Reading the interface between a minibinder and a dirigent protein

The target is a dirigent protein from Euphorbiaceae, and the binder is an 80-residue minibinder. All structures and binding effects here are computed rather than measured, and may be mistaken.

Target sequence: MAATQTKHTSFTSTLLLLAAMASLVNAGRLVETKMTMYFHGFSSGPNATVVAVAGITGKHWSFTQFGTVLVTDDPITLTPDIRSAPVGRAQGMYATAGLDGINSQVMMSIVFANRVYGGSTLEIQGTSKQFDKVRELSVVSGTGRFRYARGYVTFETYFVDKASVYSVVRMA

Starting design: MDYNNLTLEETLELVEDPDKTYEDMAELFLAFKKKYFLKYPGGEIEDEDDRKLILEIHDKAIVRLQNRVEKADIHFVHEE

A model of the two together, with the target as the first chain:
């Protein structure tokens, strides 16, 4: 009789301990990562990477016109120079969701294609007040090495020489 | 600079200024848009010459404001 009661109690306690240990083993390690990179948008010319694909009938479709949807596929580089080390591509869409044409809803993936992070993505979403000097958007998810990613990204317009930009586009 | 009282011809001249910074161009474009494009969402421009000039200004400003490089600073946590 004592052996049966001891087995039941010991077995229950062991299962609870194993479940607790399994929970601890399954908890991932959270890592904080900071990156700086440069996105290149080209809205005109034969190598345009930003294209309006939908809008209000009868209105001129542009990134500043309410109701316009644009698709993007922007090269990302390590420095502001388009010829610098490629990081990947920013792929997604913008919807001009403000009636005054200022607020843009952004849904984009950073698709890594470099040696270190290739095959992984970061998912960016949020409202961009597109003429502010600095815009903040959310990192809402990630894939590959960046599973469960959460954070933010700030975008600041970086001025580049027009001649340099045109030279790179022409050579591509 | 106060961009709220420009003629269309003055606005085009400023949009074509190669020395205009992004911030100045954005301010100019927002003033222009407030004056003419809020008119557009629920109405139409009857003067053909004004309409053509307004569209030219818009198209030239858009090229200057959309062809840009964005510095992205990304901060996030993720599972290792």
């Amino acid at each position: 009789m004592a052996a049966t009661q001891t087995k039941h109690t010991s077995f229950t306690s062991t299962l609870l301990l194993l479940a607790a240990m399994a929970s601890l083993v399954n908890a991932g390690r959270l890592v904080e990562t900071k990156m700086t990179m440069y996105f290149h948008g080209f809205s005109s010319g034969p190598n345009a990477t930003v294209v309006a694909v939908a809008g209000i009938t009868g209105k001129h479709w542009s990134f500043t016109q309410f109701g316009t949807v644009l698709v993007t596929d922007d090269p990302i580089t390590l420095t502001p120079d388009i010829r610098s080390a490629p990081v990947g591509r920013a792929q997604g869409m913008y919807a001009t969701a403000g009636l005054d044409g200022i607020n843009s809803q952004v849904m984009m993936s950073i698709v890594f294609a470099n040696r270190v992070y290739g095959g992984s993505t970061l998912e960016i979403q949020g409202t961009s007040k597109q003429f502010d000097k600095v815009r903040e958007l959310s990192v809402v998810s990630g894939t590959g090495r960046f599973r469960y990613a959460r954070g933010y990204v700030t975008f600041e317009t970086y001025f580049v020489d027009k001649a340099s930009v045109y030279s790179v586009v022409r050579m591509a | 600079m106060d961009y709220n009282n420009l003629t269309l011809e003055e606005t085009l001249e400023l949009v074509e200024d190669p020395d205009k910074t992004y911030e100045d161009m954005a301010e100019l474009f927002l003033a222009f848009k407030k004056k003419y494009f809020l008119k557009y969402p629920g109405g139409e421009i009857e003067d053909e010459d004004d309409r053509k000039l307004i569209l030219e200004i818009h198209d030239k400003a858009i090229v200057r404001l959309q062809n840009r490089v964005e510095k992205a600073d990304i901060h996030f946590v993720h599972e290792e």

The binder lays a long strand, residues 68 to 79, between two stretches of target chain, making backbone hydrogen bonds to each alternately. Its second and third helices rest against target loops, around F63, T64 and F131. Each mutant is made from, and compared with, the best design so far, called the template.

1. The A72M mutant is predicted to bind about the same as the template. In the binder's strand, alanine touches target F39 and F155, and methionine also reaches target M37, I76, I110 and V153. The extra hydrophobic contact brings no evident benefit, and alanine stays.

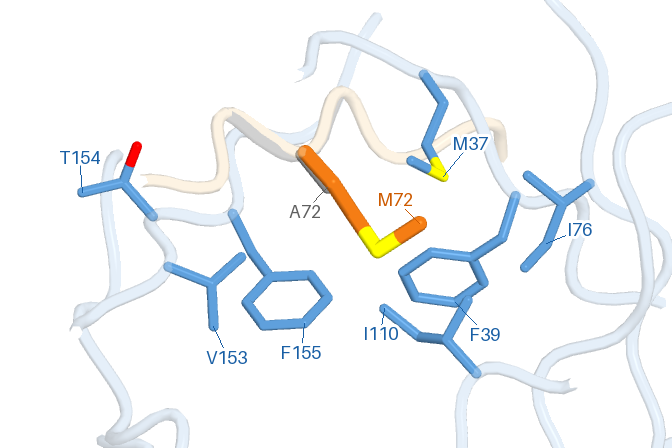
A72M, with the old side chain in gray, the new one in orange, and target residues including M37, F39 and F155 in blue. Only one of the repeated predictions is pictured each time, with dashes for its possible hydrogen bonds; the description keeps to bonds found in a majority of the models.

2. The binder bearing E79P is expected to engage the target about as tightly as the template does. Proline has no backbone NH, and the hydrogen bond to target R147 disappears, while the ring rests against target L30 and Y148. The strand's end seems to tolerate this trade, which is not carried forward.

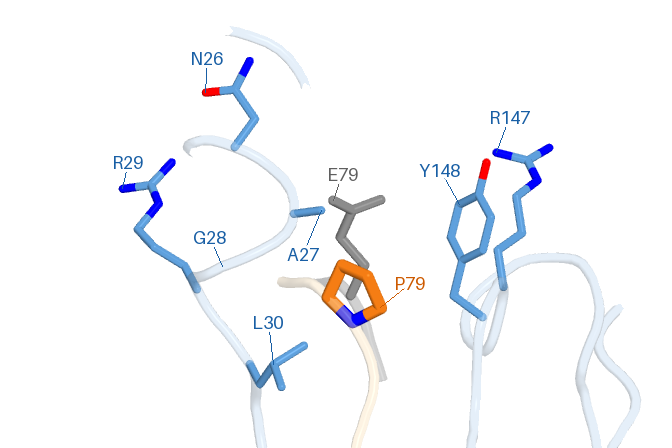
E79P beside target L30, R147 and Y148.

3. With E70D, H75S and V77F, the modelled binder performs like the template. Aspartate keeps the salt bridge to target R135, serine hydrogen-bonds to target E32, and phenylalanine lies against E32 as valine did. All three preserve their backbone pairing, which may explain the tie. None is retained.

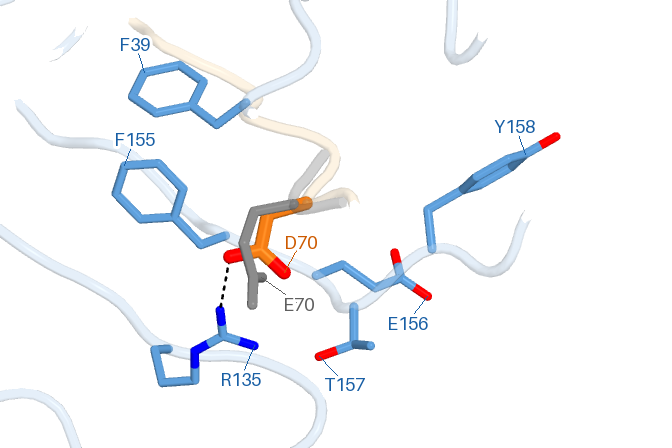
E70D with target F39, R135, F155 and T157.

4. The mutant combining F29K, F76D and V77S is predicted to bind far more weakly than the template and is dropped. It cannot be placed reliably, so its contacts are unknown. Binder F76 normally sits among target M35, L122, V139 and F146, and binder F29 against target T64 and F131. Charges in these largely nonpolar settings are probably costly, but no single edit can be blamed.

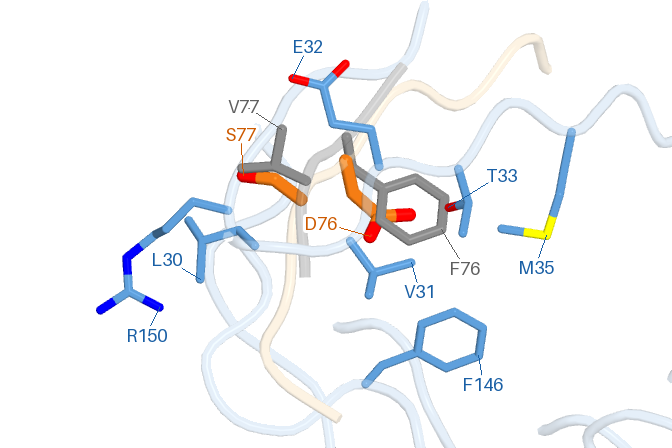
F76D and V77S with target E32, T33, M35 and F146.

5. The binder bearing P41N is expected to engage the target more tightly than the template does. Proline, late in the second helix, offers only a backbone hydrogen bond to target K59. Asparagine keeps it and adds bonds to target Q65 and the backbone of target H60, while binder F37 settles against both. A polar side chain appears to suit this loop, and the mutant becomes the template.

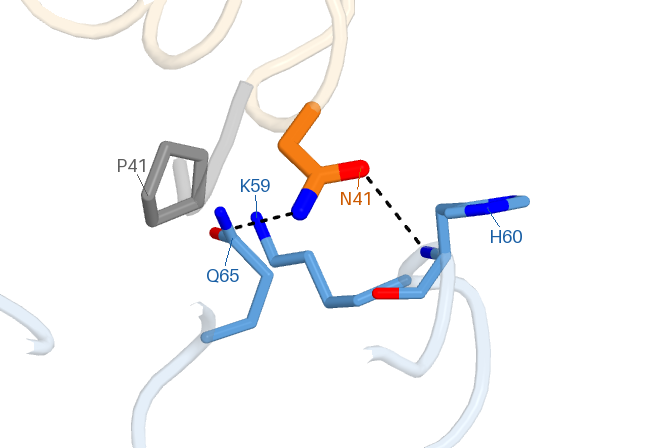
P41N near target K59, H60 and Q65, with the old binder laid onto the new pose.

6. With Y40F and V63M, the binder is computed to perform like the template. Before and after, position 40 only grazes target H60, and position 63 only brushes target S43 and S44. Such marginal sites probably contribute little, and neither edit is kept.

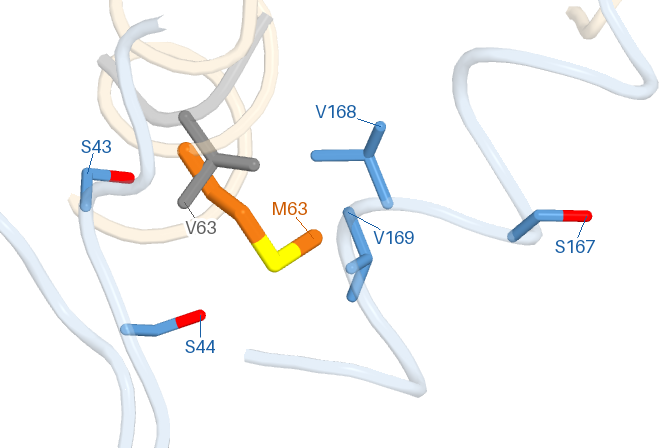
V63M near target S43, S44 and V168.

7. The mutant carrying A72Q and H75W ties with the template in predicted binding. Glutamine fits against target F39, V153 and F155, and tryptophan takes over histidine's contacts with target E32, K34 and Y152. Elsewhere, binder M25 gains target F159 while binder N41 loses target K59, so gains and losses may cancel. The template stands.

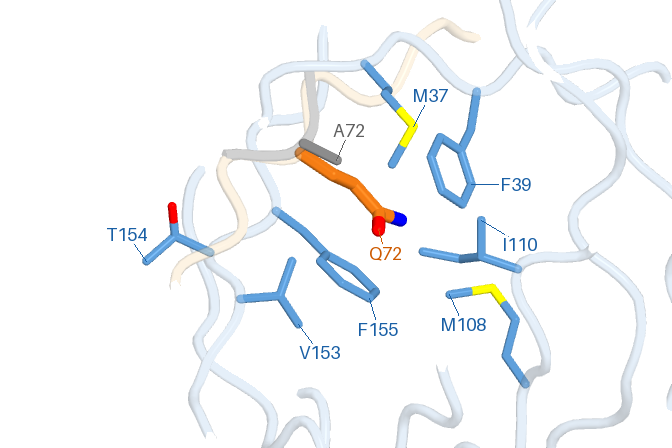
A72Q among target F39, V153 and F155.

8. The binder bearing F29L is expected to engage the target less tightly than the template does. Phenylalanine spans target T64 and F131, whereas leucine reaches only F131, and binder F37 also slips off target Q65. Hydrophobicity alone seems insufficient here without the reach of a ring. Phenylalanine stays.

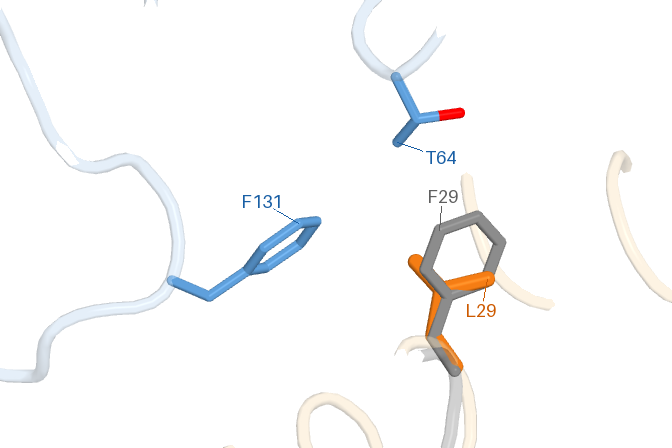
F29L beside target T64 and F131.

9. With F29Y, V69S and E70D, the binder is predicted to outperform the template. Tyrosine preserves the ring's packing and adds a hydrogen bond to target T64. Serine gives up valine's contact with target Y38 and P80 but hydrogen-bonds to target H40 and K162, and aspartate keeps the bridge to target R135. The new hydroxyls plausibly help, although no edit is isolated. All three enter the template.

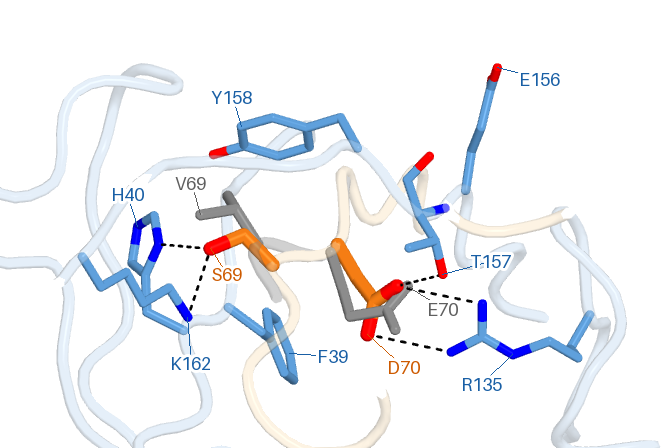
V69S and E70D with target H40, R135, T157 and K162.

10. The mutant combining R64L, F76M and E80D has about the same computed binding as the template. Position 64 makes no lasting contact either way. Methionine retains phenylalanine's contacts with target M35, L122 and F146, though not V139 or A149, which suggests that another large nonpolar residue can serve. Binder D80 touches target V31 but loses the backbone bond to target R29. The template is unchanged.

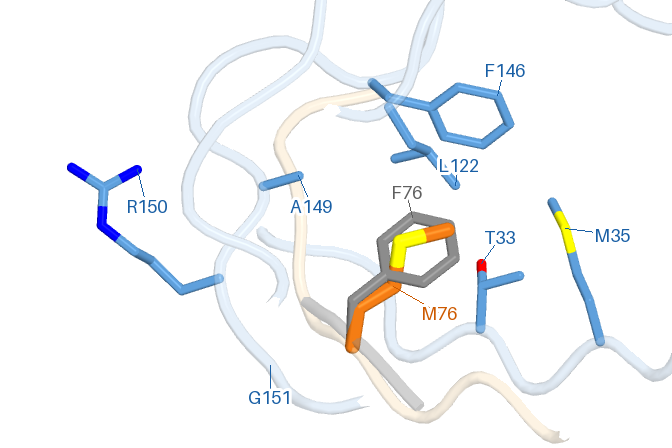
F76M among target T33, M35, L122 and F146.

11. The binder bearing Y22F and G42D is expected to engage the target more tightly than the template does. Tyrosine rests on target T157, while phenylalanine also meets target F131 and K133. Aspartate forms a salt bridge with target K59, where glycine had no stable partner. Either the packing or the charge pair could be responsible, and both edits are carried forward.

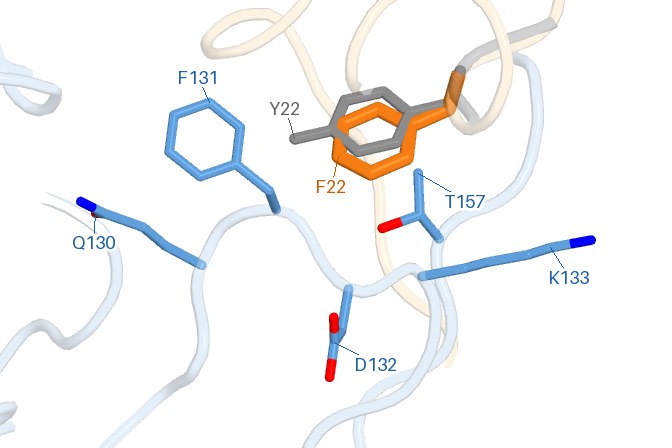
Y22F beside target F131, K133 and T157.

12. With E23K and D70T, the binder is predicted to underperform the template. Lysine removes the salt bridge to target K133 and brings a like charge in its place. Threonine keeps the backbone pairing but loses the bridge to target R135 and the hydrogen bonds to target T157. The lost charge pairs are a likely cause, though their shares cannot be separated. Both acids stay.

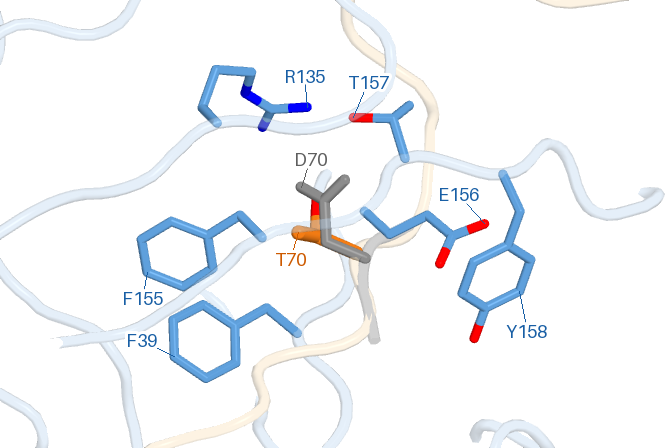
D70T with target F39, R135, F155 and T157.

13. The F22N mutant is computed to bind more weakly than the template. The small, polar asparagine loses the ring's packing against target F131 and K133 and only skims target T157 and F159. Binder L65 also parts from target F131. The site appears to need nonpolar bulk, so phenylalanine remains.

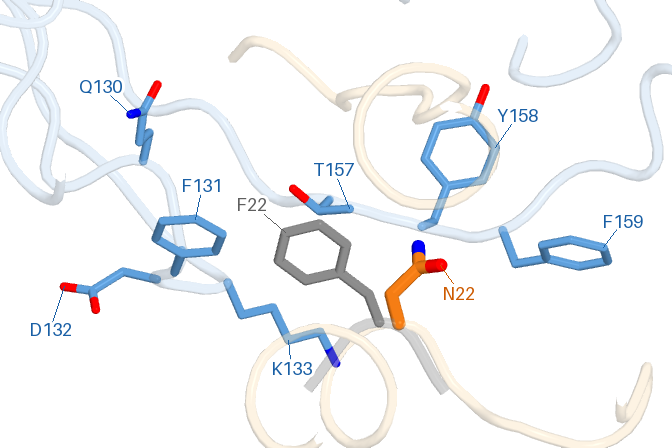
F22N near target F131, K133, T157 and F159.

14. The binder bearing D73T is expected to engage the target about as tightly as the template does. Threonine exchanges aspartate's hydrogen bond to target T36 for packing against target K34, and the backbone bond to target T154 survives. The exchange looks even, and aspartate is kept.

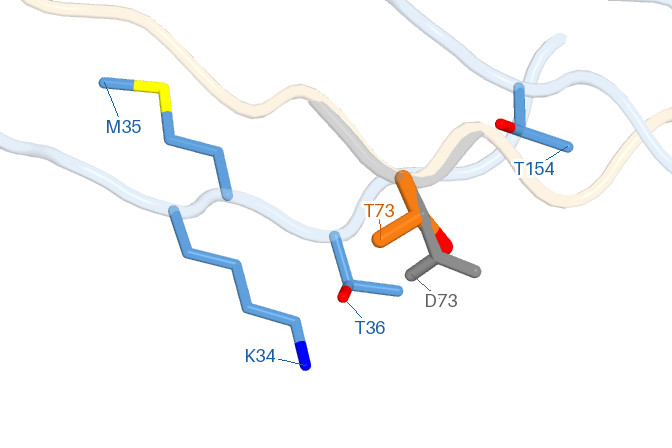
D73T beside target K34, T36 and T154.

15. With A72V, the modelled binder performs like the template. Valine touches the same target residues as alanine: M37, F39 and F155. As with methionine and glutamine, extra bulk seems to be accommodated without reward, so alanine stays.

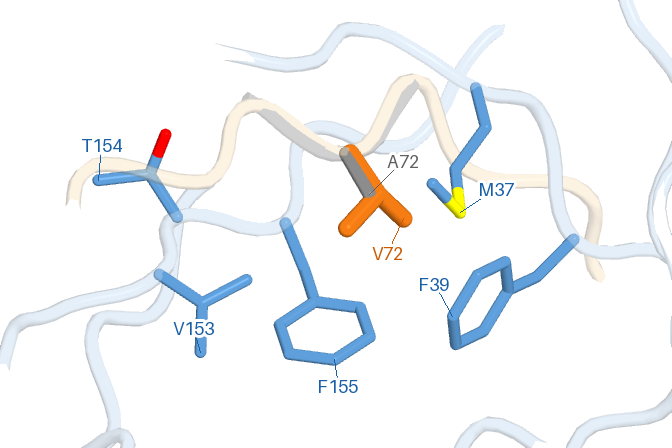
A72V among target M37, F39 and F155.

The best design is mutant 11, which carries Y22F, F29Y, P41N, G42D, V69S and E70D. It is predicted to bind far better than the starting design, with a confidently modelled interface.

Final design: MDYNNLTLEETLELVEDPDKTFEDMAELYLAFKKKYFLKYNDGEIEDEDDRKLILEIHDKAIVRLQNRSDKADIHFVHEE

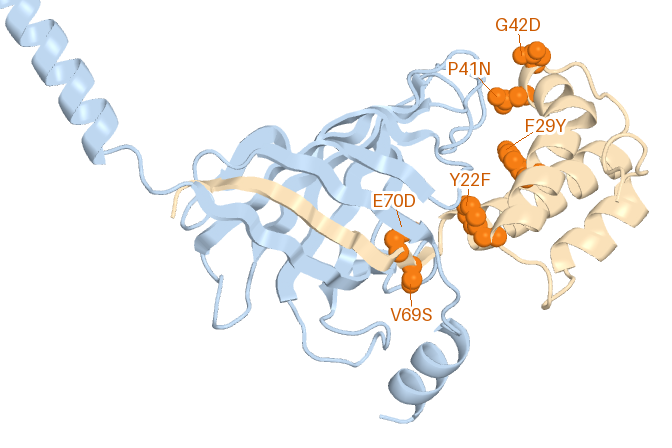
The final complex, with the target in pale blue, the binder in pale orange, and side chains that differ from the start as orange spheres.

Against this target, the predictions favor a strand paired along both edges, supported by helices that hold the neighboring loops. On the binder's strand, they favor a large nonpolar residue at 76 and an acid at 70, facing target R135. Serine at 69 may help, though it appears only alongside other edits. Binder positions 72, 73, 75 and 79 tolerate the replacements tried, with no evident gain.

On the binder's second helix, the predictions favor aromatic rings at 22 and 29, against target F131, and asparagine at 41, beside target H60 and Q65. Single edits support each of these preferences. Combined edits also point to acids at binder positions 23 and 42, opposite target K133 and K59. The changes to avoid are replacing those rings with smaller side chains and, probably, putting charges at binder positions 29 or 76 or removing the acids that meet the target's basic residues.